Mutating a nanobody against a Rhodospirillales glutaredoxin

The site on this glutaredoxin from Rhodospirillales sets greasy and aromatic side chains beside polar groups and exposed backbone. A binder has to cover the former without stripping water from the latter and leaving them unpaired. The structures and binding outcomes here are all computed, and none has been checked by experiment.

Target: MKVEIYTKETCMFCHKAKAWFAEHNIPYEEKDVGTTAAFSAMQERVPGAKTVPQILIDGHVIGGWDNLSAYAEPILKKLRTAYPA

Starting nanobody: DVQLVESGGGLVQAGGSLGLSCAASGTSSKFTVWGWYRQAPGKQREMVATSINFFVEFYADSAKGRFTISRDNAKNTVYLQMNSLKPEDTAVYYCNYAYHSHGKPRPPYWGQGTQVTVSS

Here is the predicted structure of the unmutated complex.
């Protein structure tokens, strides 16, 4: 189960998302969108995305911090099948 | 604008099965959370099934083991398969397509609903 987060340096919600995964001991791959090429690569994975963070788990677009935080309990429960507490 | 059309409702005997469909148009990539809800007369609308972009699905306790949410990406359609139906499942069923922003739901797009009636 692979967690990917598209981020930029000046992004409070990116920090919140990363902190949430770190707090629960869930590894993630951070993908910086600081270049035009990197941002375009994000938009190919997440059509129509204009903001960060964008969170993907096993290639499924979860959305940003608001979706992660709103549905944290069921998402964490499924992550625990691969990453026991 | 996003437009949702529910279909597949009807009259069914207790113990029977029914498949509901939710056809969507004008969907946005921001709308990654799909839900089925129901409302019986005089009651509040309640969640029945939620899918987080088909990564994880969860159900109300009253629906667990009997109902399944699924999708057909080719038709931009979300389904609710309902098995072992009970008279208590009688309600108008609604689908929605929404996302959350700043900790609050942003705007849920509701269909008109489809009536499901389960007779004993």
């Amino acid at each position: 189960m692979k967690v990917e987060i598209y981020t930029k340096e000046t992004c409070m919600f990116c920090h919140k998302a990363k902190a949430w995964f770190a707090e629960h001991n869930i590894p993630y791959e951070e993908k910086d969108v600081g270049t035009t090429a990197a941002f375009s690569a994000m938009q190919e994975r997440v059509p129509g995305a204009k903001t960060v963070p964008q969170i993907l788990i096993d290639g499924h677009v979860i959305g940003g911090w608001d979706n992660l935080s709103a549905y944290a309990e069921p998402i964490l429960k499924k992550l625990r099948t691969a990453y026991p507490a | 604008d996003v437009q949702l059309v529910e279909s597949g409702g009807g009259l069914v005997q207790a113990g029977g099965s029914l498949g509901l469909s939710c056809a969507a148009s004008g969907t946005s990539s921001k709308f990654t959370v799909w839900g089925w809800y129901r409302q019986a007369p005089g009651k509040q609308r309640e969640m029945v099934a939620t899918s987080i972009n088909f990564f994880v699905e969860f159900y109300a306790d009253s629906a667990k083991g009997r109902f399944t949410i699924s999708r057909d990406n080719a038709k931009n359609t979300v389904y609710l398969q309902m098995n072992s139906l009970k008279p208590e499942d009688t309600a108008v069923y609604y689908c929605n397509y929404a996302y959350h922003s700043h900790g609050k739901p942003r705007p849920p797009y509701w269909g008109q609903g489809t009536q499901v009636t389960v007779s004993s």

Residues are numbered sequentially along each chain, not by an antibody scheme. Every mutation is in the nanobody, whose binding loops are CDR1, CDR2 and CDR3. Each trial is made from and compared with the template, the best design so far.

Trial 1. Valine 33 to aspartate, in CDR1, comes with phenylalanine 54 to tryptophan and phenylalanine 55 to leucine in CDR2. Val33 rests on target Tyr71, Phe54 grazes target His60, and Phe55 nestles among the target's Met1, Ile57, His60, Ile62 and Lys78. The set is predicted to diminish binding sharply. No reliable complex emerges, though burying a charge against Tyr71 is one plausible cost.

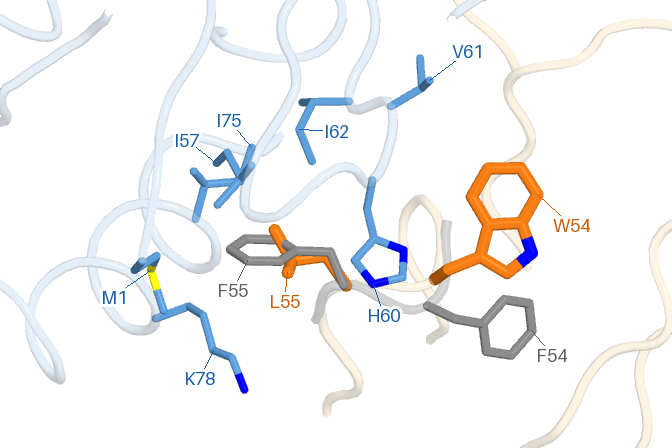
Phenylalanine 55 to leucine and phenylalanine 54 to tryptophan near target Ile57, His60 and Lys78, with old side chains gray, new ones orange and target residues blue. Each close-up shows one of several predicted models, with close polar atoms joined by dashes; only those that persist from model to model count as bonds in the text.

Trial 2. Asparagine 53 to serine alters a CDR2 residue hydrogen-bonded to target His60 and the Val61 backbone, while tyrosine 99 to leucine replaces a CDR3 ring skimming target Asn67. Together they are predicted to boost binding, and this design becomes the template. Ser53 keeps the Val61 bond, Leu99's backbone bonds to Asn67, and the binder's His100 reaches target Val46. Some contacts lapse, including binder Thr32's bond to Asn67, but smaller side chains may let the loops settle better.

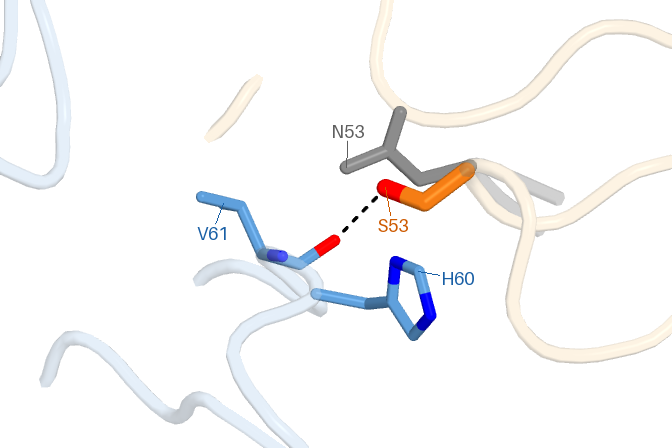
Asparagine 53 to serine beside target His60 and Val61.

Trial 3. The mutations are threonine 32 to tyrosine, phenylalanine 54 to asparagine and phenylalanine 58 to lysine. Thr32 touches target Ile62, Phe54 grazes His60, and Phe58, in CDR2, covers the target's helical Tyr71 and Pro74. Binding is predicted to diminish. The nanobody shifts, with Tyr32 against target Val61 and Gly63 and Asn54 free. Lys58 retains Tyr71 and bonds to the target's Ala70 backbone but leaves Pro74, perhaps a poor exchange for a flat ring.

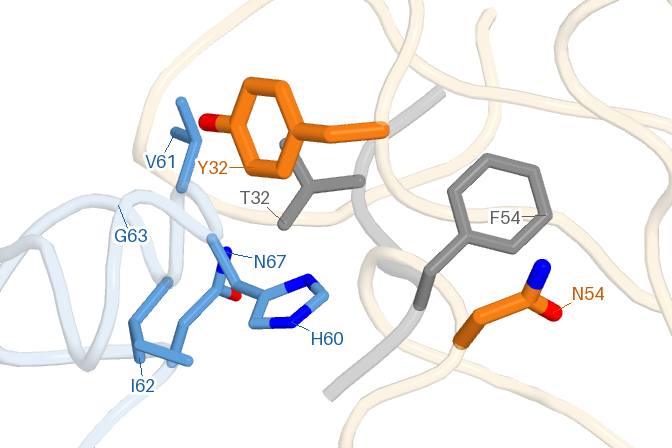
Threonine 32 to tyrosine and phenylalanine 54 to asparagine near target His60, Val61 and Ile62.

Trial 4. Isoleucine 52 to leucine changes a CDR2 side chain lying against target Tyr71 and Ile75, and phenylalanine 54 to histidine changes the ring near target His60. The pair is predicted to diminish binding greatly. With no dependable pose to inspect, the cause stays open.

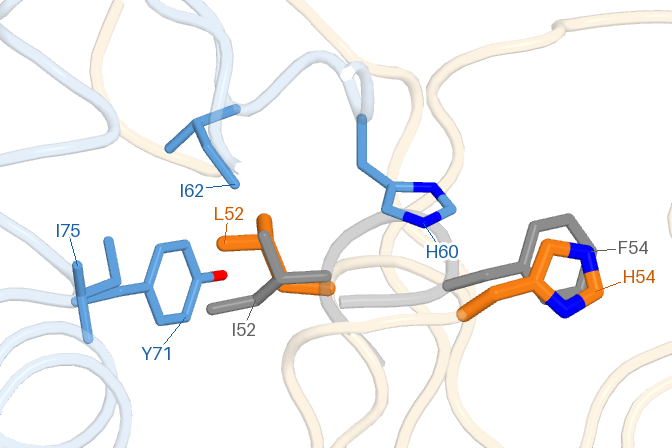
Isoleucine 52 to leucine and phenylalanine 54 to histidine near target His60, Tyr71 and Ile75.

Trial 5. Valine 33 to isoleucine, on target Tyr71, joins serine 101 to phenylalanine and glycine 103 to serine in CDR3. Ser101 brushes target Thr51, and Gly103 brushes target Asp66, Asn67 and Tyr71. This combination is predicted to diminish binding. Ile33 adds target Asn67, Phe101 meets target Gly48 and Ala49, and Ser103 only skims Asp66. The added contacts do not explain the loss.

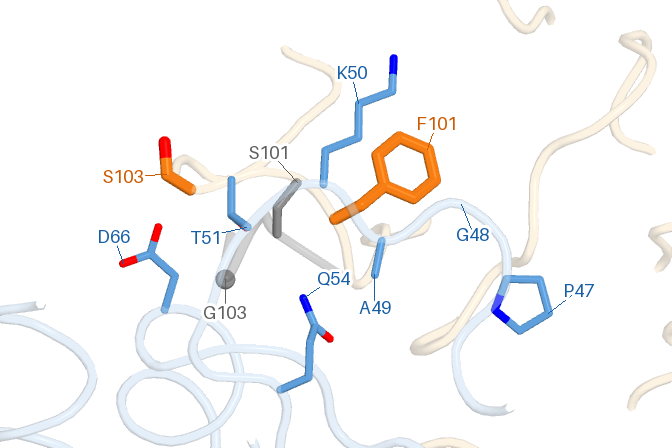
Serine 101 to phenylalanine and glycine 103 to serine near target Gly48, Ala49 and Asp66.

Trial 6. Valine 33 to tryptophan enlarges the residue on target Tyr71, and leucine 99 to isoleucine alters the one whose backbone bonds to target Asn67. Predicted binding diminishes steeply, with no credible pose. Tryptophan may be too bulky for valine's space.

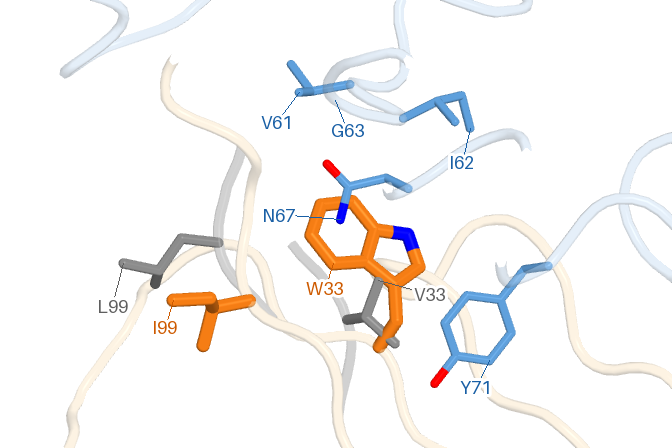
Valine 33 to tryptophan and leucine 99 to isoleucine near target Asn67 and Tyr71.

Trial 7. Phenylalanine 55 to leucine changes the ring in the patch around target Ile57, and serine 101 to lysine changes the residue brushing target Thr51. These mutations are predicted to diminish binding. Lys101 finds no lasting partner, while Leu55 loses the target's Met1 and Ile62 and the backbone bond to Lys78. Leucine probably fills the patch less completely.

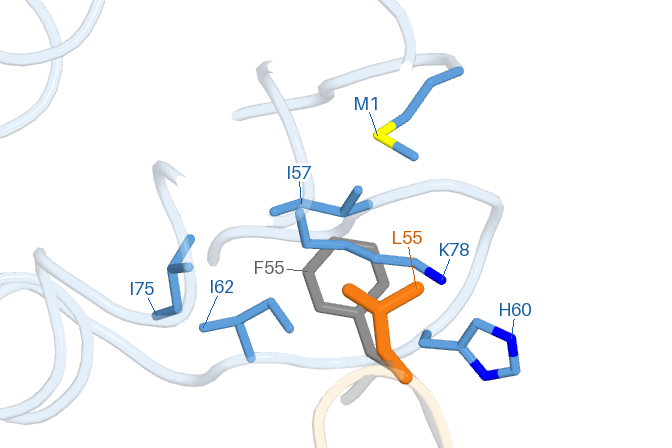
Phenylalanine 55 to leucine among target Met1, Ile57, Ile62 and Lys78.

Trial 8. Valine 33 to isoleucine and phenylalanine 58 to serine both alter neighbors of target Tyr71, with Phe58 also covering Pro74. The result is predicted to diminish binding. Ile33 again reaches target Asn67, and Ser58 keeps only Pro74. Losing the ring-to-ring contact with Tyr71 may outweigh gains elsewhere.

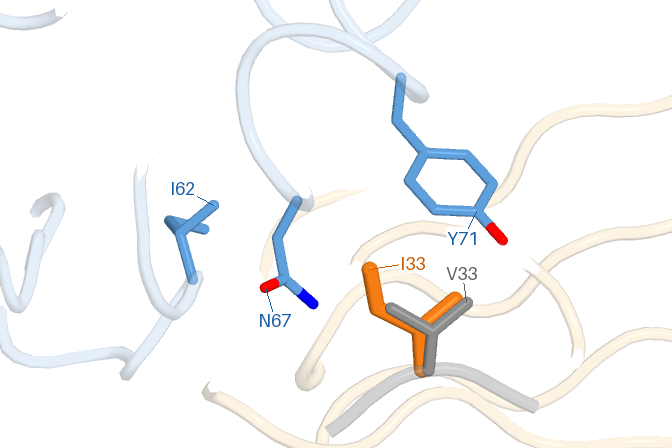
Valine 33 to isoleucine beside target Asn67 and Tyr71.

Trial 9. Isoleucine 52 to leucine, serine 53 to asparagine and glycine 103 to tyrosine come together. Ile52 contacts target Tyr71 and Ile75, Ser53 bonds to target Val61, and Gly103 lies lightly on the helix around target Asn67. They are predicted to diminish binding severely. In a shifted pose, Leu52 trades Ile75 for target Ile62 and Asn67, Asn53 keeps its bond, and Tyr103 has no stable contact. Binder Leu99 loses its bond to Asn67, suggesting that CDR3 is unseated.

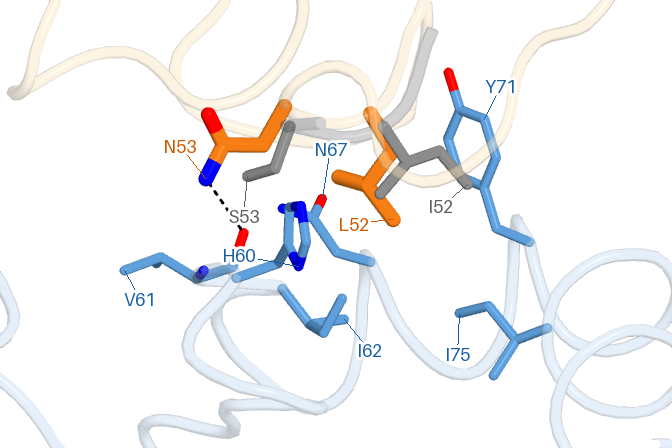
Isoleucine 52 to leucine and serine 53 to asparagine near target Val61, Tyr71 and Ile75.

Trial 10. CDR3 receives leucine 99 to asparagine, histidine 102 to serine and glycine 103 to serine. Leu99's backbone bonds to target Asn67, while His102 and Gly103 skim the region of target Asp66. The trio is predicted to boost binding and becomes the template. Asn99 preserves the bond, Ser102 stays peripheral, and Ser103 adds a backbone bond to Asn67. Small polar residues may suit this polar stretch, though Ser103 made no such bond in trial 5 and cannot take sole credit.

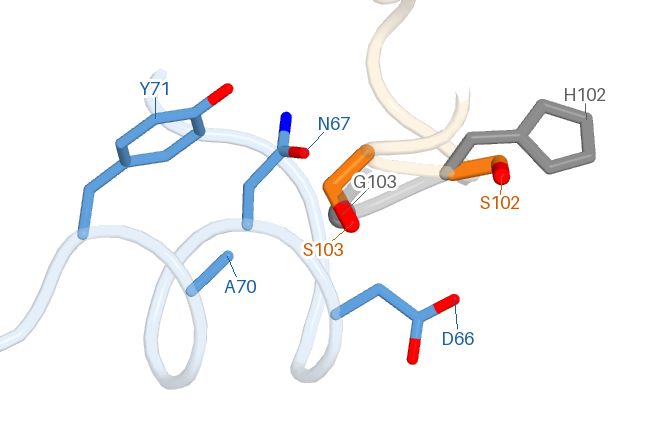
Glycine 103 to serine and histidine 102 to serine near target Asp66 and Asn67.

Trial 11. Phenylalanine 54 to serine, asparagine 99 to serine and histidine 100 to isoleucine are combined. Phe54 grazes target His60 and Asn99 bonds to target Asn67. His100 sits against the target's Val46, Ala49 and Gln54, bonding backbone to backbone with Gly64. Binding is predicted to diminish greatly. Both serines keep the old contacts, but Ile100 gives up the Gly64 bond for one to Gln54. A branched, nonpolar side chain may seat this loop poorly.

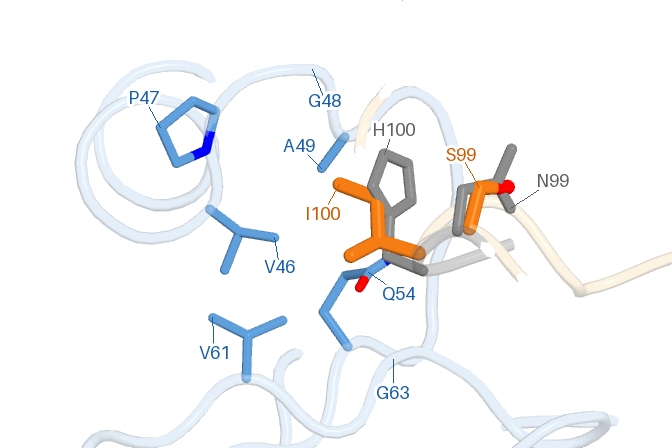
Histidine 100 to isoleucine and asparagine 99 to serine near target Val46, Ala49 and Gln54.

Trial 12. Phenylalanine 31 to tyrosine, at a CDR1 position with no regular partner, accompanies isoleucine 52 to leucine and phenylalanine 58 to lysine, both on target Tyr71. The set is predicted to diminish binding drastically. No trustworthy pose remains to show why.

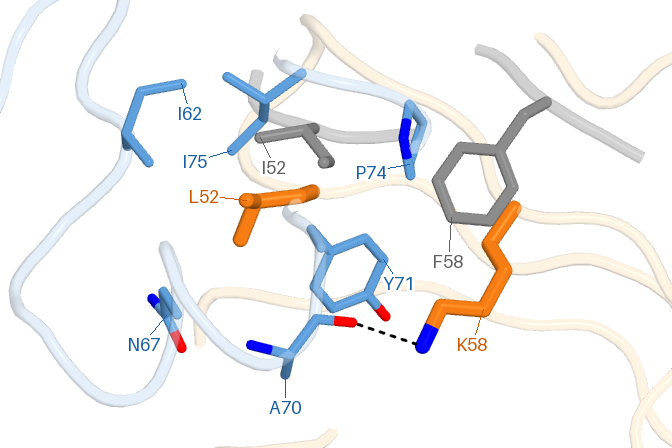
Isoleucine 52 to leucine and phenylalanine 58 to lysine near target Tyr71, Pro74 and Ile75.

Trial 13. Phenylalanine 31 to tyrosine and phenylalanine 58 to lysine now appear alone, changing the unpartnered ring and the ring on target Tyr71 and Pro74. Predicted binding again diminishes drastically, without a reliable pose. The previous collapse therefore did not require Leu52.

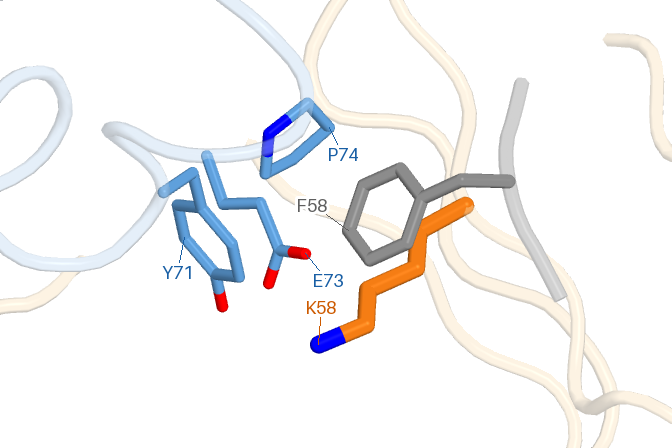
Phenylalanine 58 to lysine beside target Tyr71 and Pro74.

Trial 14. Phenylalanine 31 to tyrosine, still away from the target, is paired with valine 33 to isoleucine, on target Tyr71. This is predicted to diminish binding. Tyr31 stays free and Ile33 adds target Asn67. Every Ile33 design has lost ground, hinting at crowding. The pose survives with Tyr31, which points toward Lys58 as a contributor in trial 13.

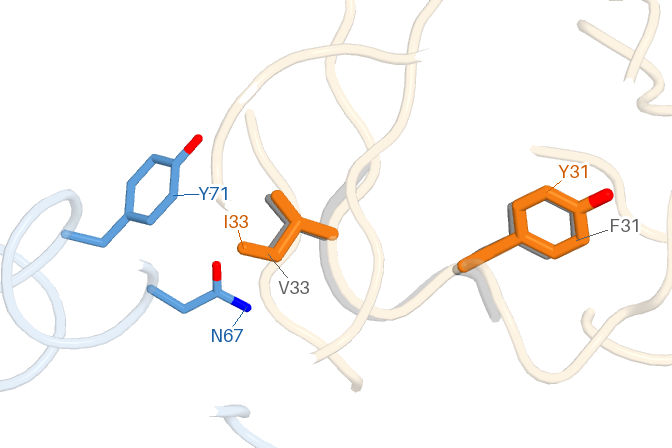
Valine 33 to isoleucine and phenylalanine 31 to tyrosine, with target Asn67 and Tyr71.

Trial 15. Isoleucine 52 to leucine, against target Tyr71 and Ile75, comes with serine 101 to proline, lightly touching target Thr51 and Asp66. The pair is predicted to diminish binding heavily. Leu52 adds target Ile62 and Pro101 meets target Val46, but the pose moves and binder Asn99 loses its bond to Asn67. Leucine's different branching or proline's rigidity could be responsible.

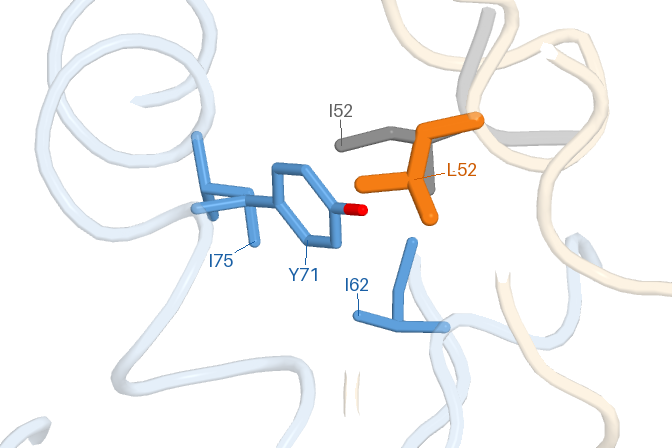
Isoleucine 52 to leucine among target Ile62, Tyr71 and Ile75.

Trial 16. Isoleucine 52 to methionine and phenylalanine 54 to tyrosine alter the contacts with target Tyr71 and Ile75 and the glancing one with His60. Binding is predicted to diminish sharply, leaving no convincing complex. Both Ile52 substitutes are hydrophobic, so shape may matter here, although neither is tested alone.

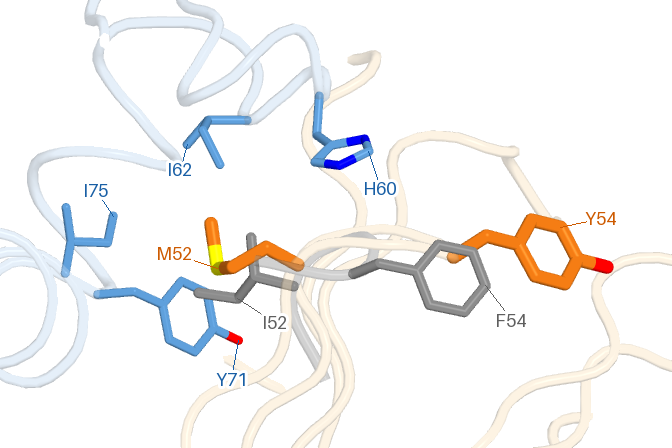
Isoleucine 52 to methionine and phenylalanine 54 to tyrosine near target His60, Tyr71 and Ile75.

Trial 17. Histidine 100 to isoleucine changes the residue bonded to target Gly64, and serine 102 to glycine changes one brushing target Asp66 and Asn67. They are predicted to diminish binding greatly. The nanobody moves, putting Ile100 against target Ile62 and Asn67, Gly102 near Thr51, and its own Phe31 on target Val46. His100 may help fix the loop's position.

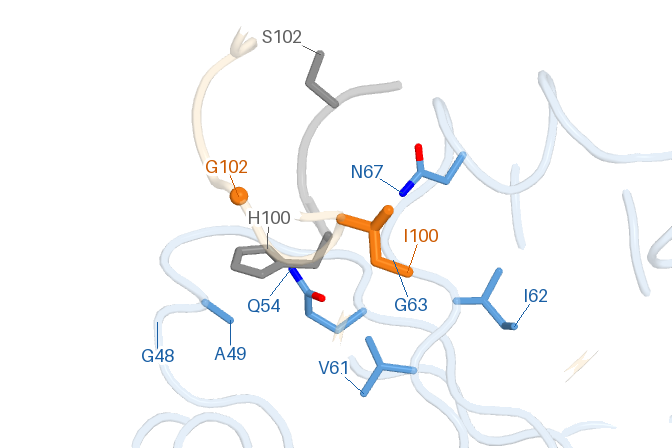
Histidine 100 to isoleucine and serine 102 to glycine near target Gln54, Ile62 and Asn67.

Trial 18. Phenylalanine 58 to lysine, histidine 100 to isoleucine and serine 101 to proline replace residues touching target Tyr71 and Pro74, the Val46 region, and the edge of Thr51, respectively. Predicted binding diminishes steeply. In the displaced pose, Lys58 and Pro101 lack partners and Ile100 only skims target Asn67 and Tyr71, consistent with losing anchors in both CDR2 and CDR3.

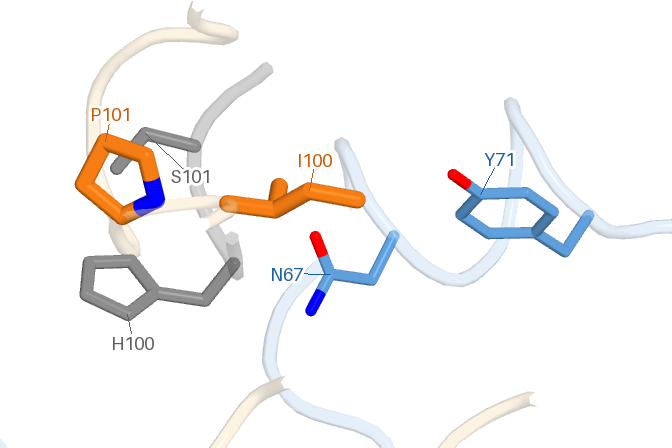
Histidine 100 to isoleucine and serine 101 to proline near target Asn67 and Tyr71, with the old binder overlaid on the new pose.

The best design comes from trial 10 and differs from the start at Ser53, Asn99, Ser102 and Ser103. Its interface is confidently modelled, and it is predicted to bind far better than the starting nanobody.

Final nanobody: DVQLVESGGGLVQAGGSLGLSCAASGTSSKFTVWGWYRQAPGKQREMVATSISFFVEFYADSAKGRFTISRDNAKNTVYLQMNSLKPEDTAVYYCNYANHSSSKPRPPYWGQGTQVTVSS

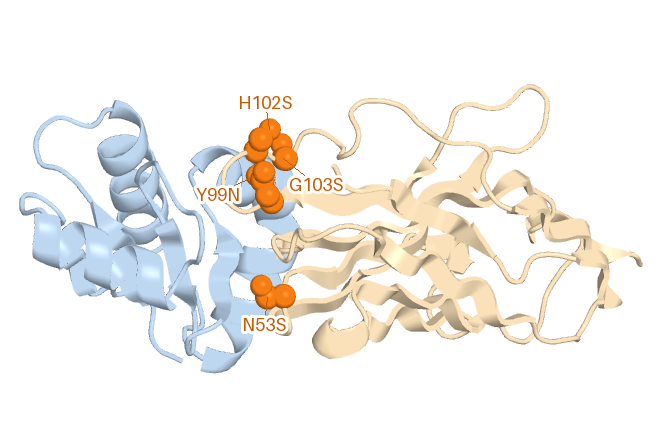
The final complex, with the target pale blue, the binder pale orange and side chains that differ from the start as orange spheres.

Because mutations always came in groups, preferences at single positions are inferences. The predictions favor a closely fitted nonpolar core: binder Phe55 in the patch around target Ile57, Ile62 and Lys78, Phe58 across target Tyr71 and Pro74, and the β-branched Val33 and Ile52 against Tyr71. Around it they favor polar residues: Ser53 bonding to the target's Val61 backbone, His100 beside target Val46 and Gln54 and bonded to Gly64, and small CDR3 residues whose backbones, at 99 and 103, can reach target Asn67. They argue against charge or extra bulk at 33, reshaping 52, removing the rings at 55 and 58, isoleucine at 100, and large side chains or proline at 101.